Minibinder design against the Hippea molybdopterin synthase catalytic subunit

Target sequence: MFDLNNELKKIKEESNKGNLGMILVHNGVVRATSKNGKPIKQMIVSYDEKKLDELIERINALDYIEKSIIWINKGKLNIGDDIMYVIMAGNRRKDLLPLFEQTIETIKNEIVKEAEE

Starting binder sequence: MTPREAAREIAASGDDAKAFIDEDGWLAVVVFIDDDRSDDVIIAVDNDPYDEELGDELLELFERRRRR

This is the structural model for those sequences.
């Protein structure tokens, strides 16, 4: 089980406030209806583990990243369940925001597979 | 209020964004993003409590891409 508040607390405690300027979090949650408005009962989530590992390695190679965490809730999910969390922590938002948005796009388009029922 | 609690409130309320000062004195900005198959929430925790443009920047960054 992913505990967002605990992870945020750990990042702040492990980092000097002068070196840590911003923490960004993306949380995806299973919605009750599809984009077409039809009810869904559950979502099946899987992801490409090799692509995810490669993405994490690329992010960790950047000198402006203090910490990154990607958690994906693989399996059969109910309405309201967390699908994923992406956390990026670093100093400057001008460095972090573009990378953060690009990372979310990559995860959703190339790594995570979702099927609604 | 914690960032987790704020994320749950905005997902339930239908508001676009919420901002508050967290327990450590940081600005927390939470925005809701309508996605194809999920309800997405973006949370930014900023050590500058006066970063007034952060919420609008997050909405513009993520919602603009959804329209493409």
């Amino acid at each position: 089980m992913f505990d967002l508040n605990n992870e945020l607390k750990k990042i702040k405690e492990e980092s000097n406030k002068g070196n840590l300027g911003m923490i960004l979090v993306h949380n995806g949650v299973v919605r009750a209806t599809s984009k077409n408005g039809k009810p869904i009962k559950q979502m099946i989530v899987s992801y490409d583990e090799k692509k995810l590992d490669e993405l994490i390695e690329r992010i960790n190679a950047l000198d402006y990243i203090e910490k990154s965490i990607i958690w994906i809730n693989k399996g059969k999910l109910n309405i309201g369940d967390d699908i994923m969390y992406v956390i990026m922590a670093g100093n400057r938002r001008k460095d972090l925001l573009p990378l953060f948005e690009q990372t979310i796009e990559t995860i959703k388009n190339e790594i995570v597979k979702e099927a609604e029922e | 209020m914690t960032p987790r609690e704020a994320a749950r409130e905005i997902a339930a309320s239908g508001d676009d964004a919420k901002a508050f000062i967290d327990e450590d004195g940081w600005l927390a900005v939470v925005v809701f993003i309508d996605d194809d198959r999920s309800d997405d929430v973006i949370i930014a925790v900023d050590n500058d409590p006066y970063d007034e443009e952060l919420g609008d920047e997050l909405l513009e960054l993520f919602e603009r891409r959804r329209r493409r």

All structures and all effects of sequence changes described here were computed, not measured.

Trial 1. N47F replaced a binder loop residue that lay against the target's Gly21 and shared a backbone hydrogen bond with it. The mutation was predicted to be strongly deleterious. No reliable binding pose emerged, possibly because so close an approach to the target's backbone left little room for an aromatic ring.

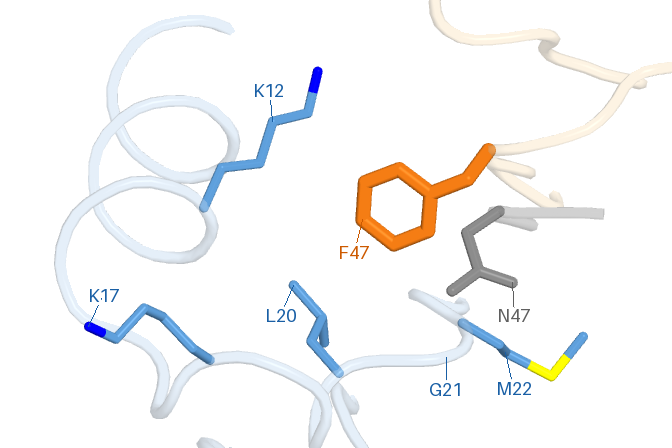
N47F beside target Leu20, Gly21 and Met22, with the old side chain in gray, the new one in orange and target residues in blue. Here and below, any dashes link polar atoms that lie close in one sampled model; the discussion ignores those that don't recur across predictions.

Trial 2. D40E lengthened an acidic side chain on the binder's third strand, where Asp40 rested on target His26 and formed a salt bridge with Lys108. Affinity was expected to fall sharply. The binder could no longer be placed with confidence. Since the charge was unchanged, the fit probably depended on aspartate's shorter reach.

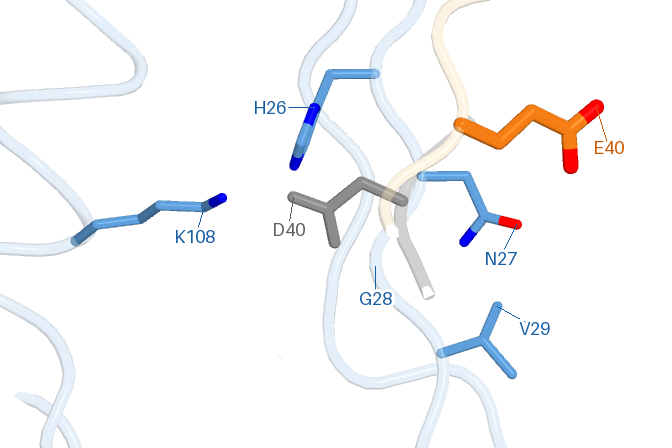
D40E with target His26, Asn27 and Lys108.

Trial 3. V45T altered a third-strand residue whose backbone was hydrogen-bonded to target Ile23. This was predicted to destabilize the complex severely, and the model settled on no dependable arrangement. Threonine has nearly the shape of valine, so the likely cost was placing a hydroxyl close to the strand in nonpolar surroundings.

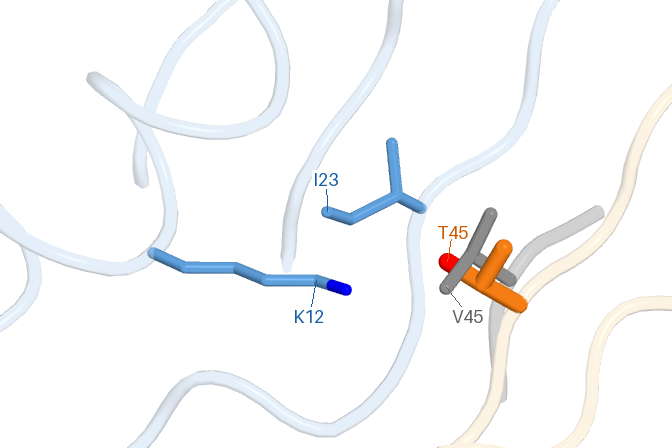
V45T with target Lys12 and Ile23.

Trial 4. T2N changed a residue at the binder's N-terminus that had no consistent contact with the target. A large reduction in affinity was expected. The variant's binding mode was uncertain, and the contacts did not explain why.

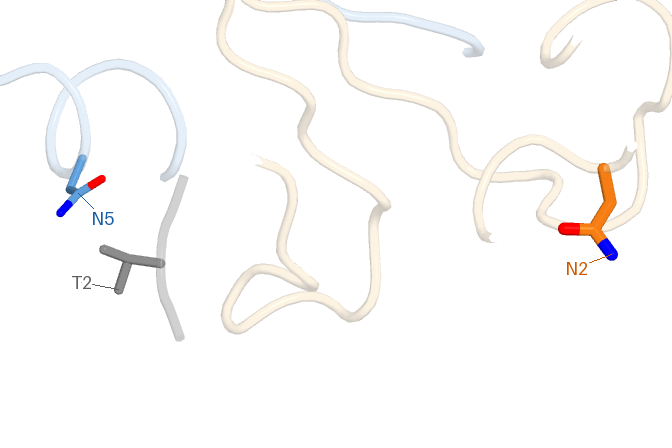
T2N near target Asn5, with the variant laid onto the earlier design's pose.

Trial 5. L61R put a positive charge on the binder's second helix, where Leu61 lay against target Leu97. The mutation was predicted to be beneficial, and the variant became the working design. Arg61 kept the contact with Leu97 and added a salt bridge to Glu101. Elsewhere, binder Thr2 now touched target Asn5, and binder Glu57 packed against target Arg93. Arginine probably suited the site because its hydrocarbon stem could cover the leucine while its charged tip reached the neighboring acid.

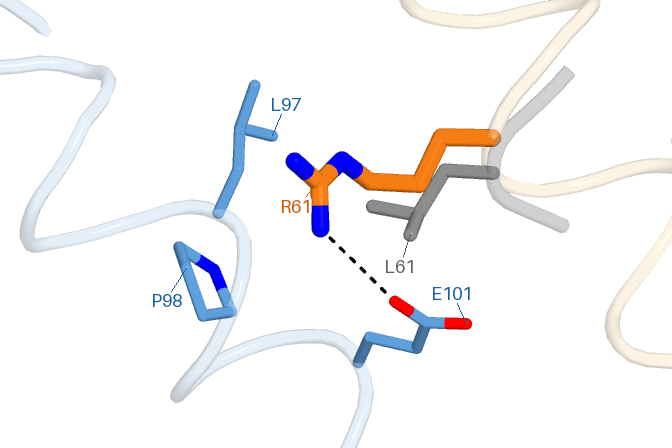
L61R with target Leu97, Pro98 and Glu101.

Trial 6. I43Q replaced a third-strand residue that contacted target Val25 through both its side chain and backbone hydrogen bonding. The effect was predicted to be highly deleterious. No credible pose was found, perhaps because a polar amide was a poor partner for valine, and glutamine favors a strand less than isoleucine does.

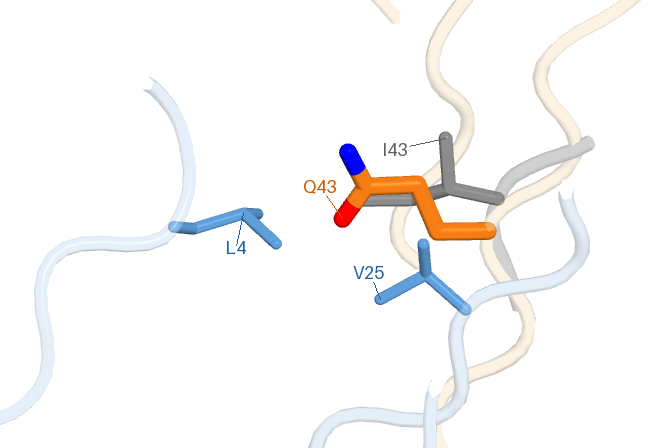
I43Q with target Leu4 and Val25.

Trial 7. N47E introduced an acid at the binder loop position that packed against target Gly21 and bonded to its backbone. It was expected to reduce affinity greatly, and left the binder without a well-defined placement. Together with N47F, this suggested that the loop needed asparagine's compact, neutral side chain or the backbone conformations it allows.

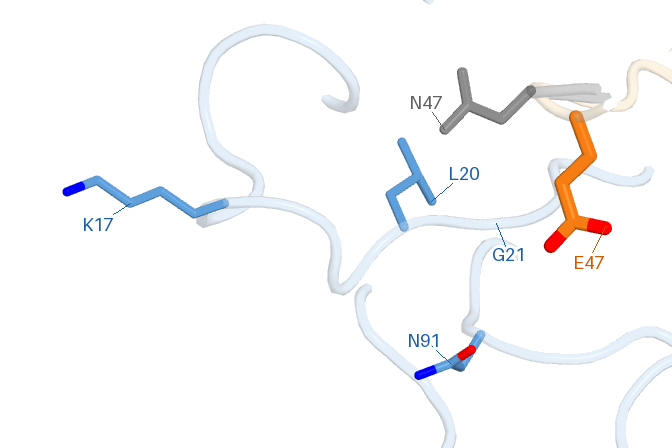
N47E with target Lys17, Leu20, Gly21 and Asn91.

Trial 8. R8A shortened a residue on the binder's first helix that, in the working design, formed a salt bridge with target Asp82. The complex was predicted to be destabilized. Ala8 made no lasting contact, and binder Thr2 and Pro3 lost their hold on target Asn5 and Leu8, although binder Asp39 gained a salt bridge to target Arg31. The arginine had probably helped tether this helix to the target.

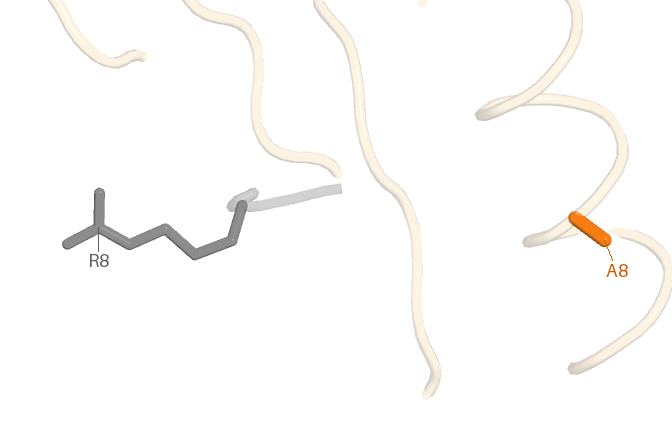
R8A, with the old binder laid onto the new pose and no target residue close enough to be drawn.

Trial 9. V45Y placed an aromatic ring at the binder position whose backbone paired with target Ile23. The mutation was predicted to be neutral and was not carried forward. Tyr45 preserved the pairing and lay against target Leu8, Ile23 and Val25. Binder Trp26 and Asp40 also gained contacts, while Thr2 and Pro3 lost theirs, so gains and losses may have canceled. Unlike threonine, tyrosine could offer this patch a broad nonpolar face while holding its hydroxyl far from the strand.

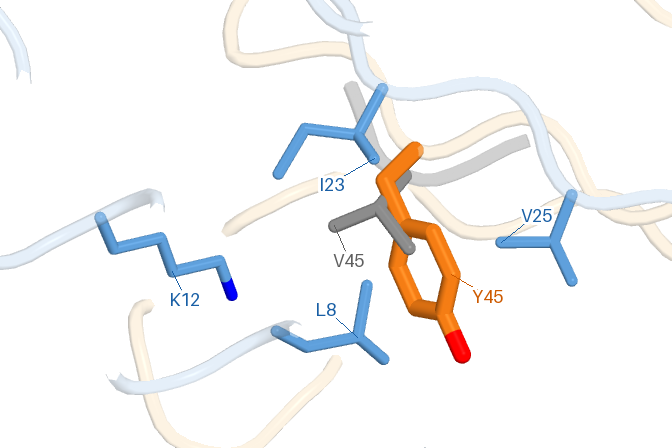
V45Y with target Leu8, Ile23 and Val25.

Trial 10. R4F replaced a first-helix arginine that touched target Leu4, hydrogen-bonded to Asn5 and Tyr85, and formed a salt bridge with Asp82. Reduced affinity was expected. Phe4 found no stable partner, and binder Thr2 and Pro3 disengaged as well. New contacts from binder Trp26 to target Ile23, and from binder Asp46 and Asp51 to target Arg93, apparently could not make up for polar interactions that phenylalanine cannot supply.

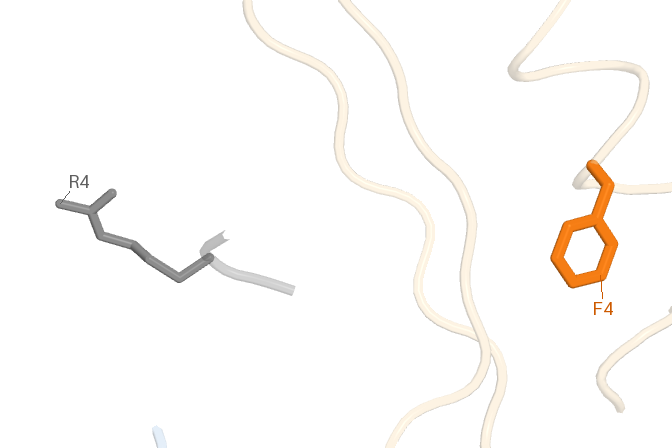
R4F, with the old binder laid onto the new pose and no target residue near enough to be shown.

Trial 11. V41I enlarged a third-strand residue whose backbone was hydrogen-bonded to target Asn27. The change was predicted to leave stability about the same, and the working design kept valine. Ile41 retained the backbone pairing, and binder Arg65 gained a salt bridge to target Glu101. Isoleucine shares valine's strand-favoring branch at the beta carbon, which probably made it an even substitute.

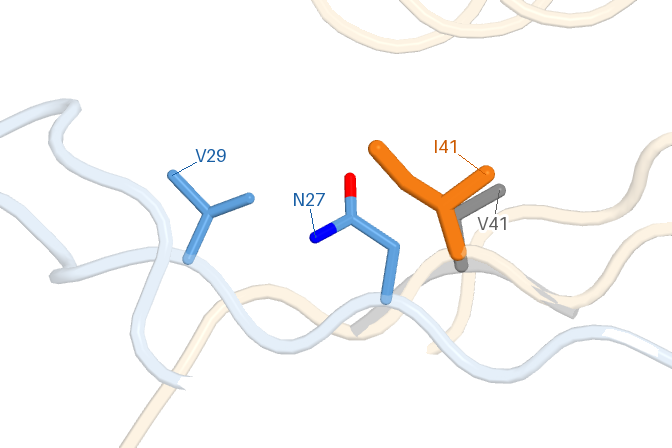
V41I with target Asn27 and Val29.

Trial 12. E57P changed a second-helix glutamate that lay against target Arg93 and Leu97 and formed a salt bridge with the arginine. It was predicted to destabilize the complex substantially. Pro57 only grazed Leu97, and binder Thr2, Pro3 and Arg4 lost contacts, although binder Asp39 gained a salt bridge to target Arg31. Proline removed the charge pair and probably also distorted the helix, and the trial could not separate these effects.

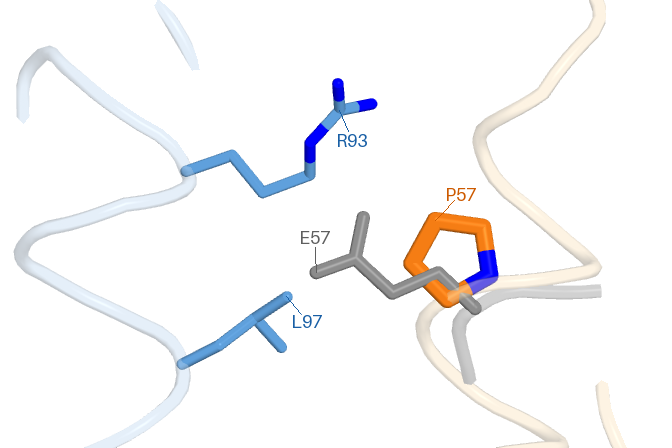
E57P with target Arg93 and Leu97.

Trial 13. D39Y altered the start of the binder's third strand, where Asp39 paired with the backbone of target Val29 and rested against Arg31. The mutation was expected to enhance affinity and joined L61R in the working design. Tyr39 kept the pairing and packed against Val29 itself. Nearby, binder Asp34 and Asp36 gained contacts with target Lys35, including backbone hydrogen bonding from Asp36. Binder Asp35 lost its salt bridge to target Lys108, and binder Asp24 and Glu57 lost some packing. The benefit may have come from covering the nonpolar valine with a ring and from closer engagement of the adjoining loop.

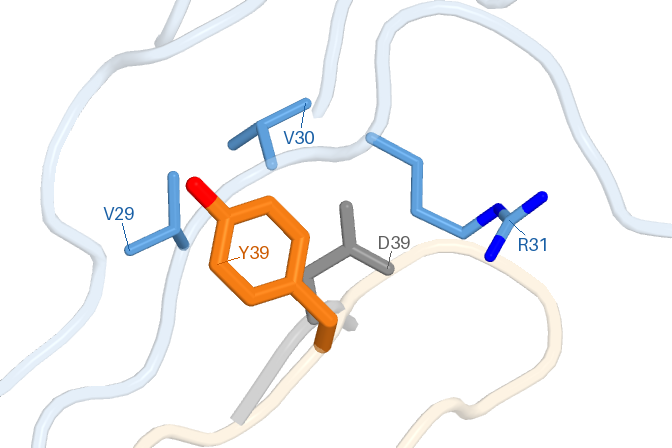
D39Y with target Val29, Val30 and Arg31.

Trial 14. E53R reversed the charge of a second-helix residue that made only glancing contact with target Arg93. The prediction was a severely deleterious effect, with no trustworthy pose. Repulsion from Arg93 was a plausible cause, since even a marginal contact can matter through its charge.

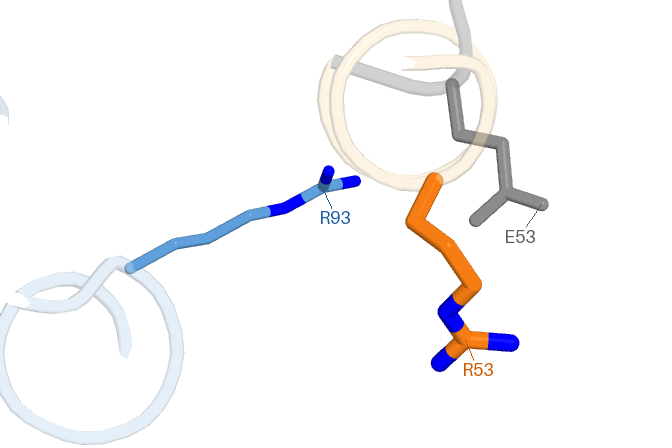
E53R near target Arg93, with the variant laid onto the earlier design's pose.

Trial 15. V41L moved the side-chain branch outward at the binder position paired with target Asn27. This was predicted to destabilize the complex. Leu41 kept the backbone pairing, but binder Thr2, Pro3 and Arg4 lost contacts with target Asn5 and Leu8. The local contacts did not explain the result, though the tolerance of isoleucine in trial 11 suggested a preference for beta branching.

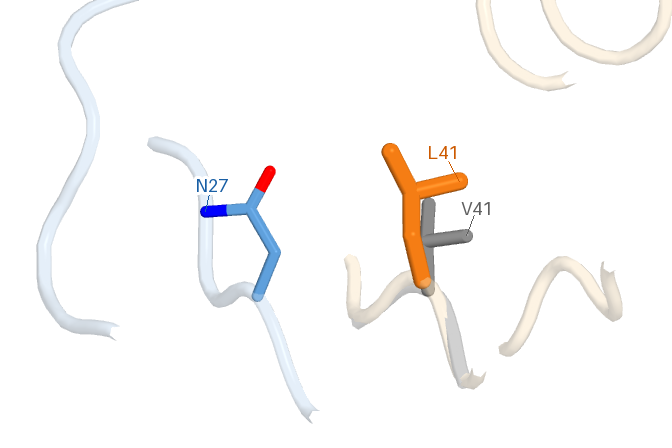
V41L with target Asn27.

Trial 16. R61S shortened the binder arginine that lay across target Leu97 and Glu101 and formed a salt bridge with the latter. Affinity was expected to drop steeply. Ser61 still touched Leu97 and hydrogen-bonded to Glu101, but the salt bridge was gone, as was a backbone hydrogen bond between binder Asp36 and target Arg31. With leucine also ranking below arginine, the site appeared to favor length and positive charge together.

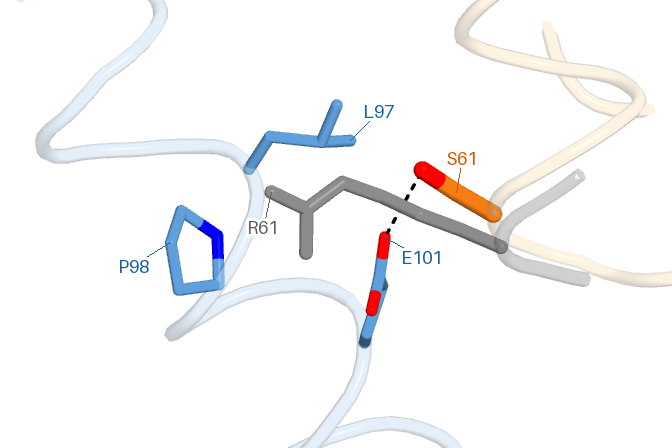
R61S with target Leu97, Pro98 and Glu101.

The best design overall was L61R/D39Y. It had a confidently modelled interface and was predicted to be far more stable in complex than the starting binder.

Final binder sequence: MTPREAAREIAASGDDAKAFIDEDGWLAVVVFIDDDRSYDVIIAVDNDPYDEELGDELLERFERRRRR

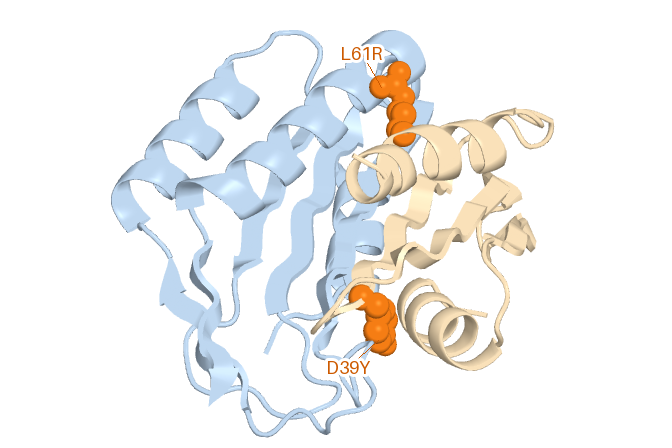
The final complex, with the target in pale blue, the binder in pale orange and the side chains changed by L61R/D39Y as orange spheres.

The predictions favored a binder built around strand pairing, with binder residues 39, 41, 43, 45 and 47 bonded to the backbones of target Val29, Asn27, Val25, Ile23 and Gly21. Along this stretch they favored tyrosine over aspartate at 39, the short acid Asp40 facing target His26 and Lys108, valine or isoleucine at 41, nonpolar Ile43, valine or tyrosine at 45, and Asn47 in the loop.

Around the strand, the predictions favored complementary charges. On the binder's second helix, Arg61 spanned target Leu97 and Glu101, while Glu57 and Glu53 faced target Arg93. On the first helix, Arg4 and Arg8 engaged target Asp82. The substitutions to avoid were glutamate at 40, leucine at 41, glutamine at 43, threonine at 45, a bulky or acidic residue at 47, a positive charge at 53, proline at 57, and uncharged replacements for the arginines at 4, 8 and 61. Threonine was also preferred to asparagine at 2, for reasons that remained unclear.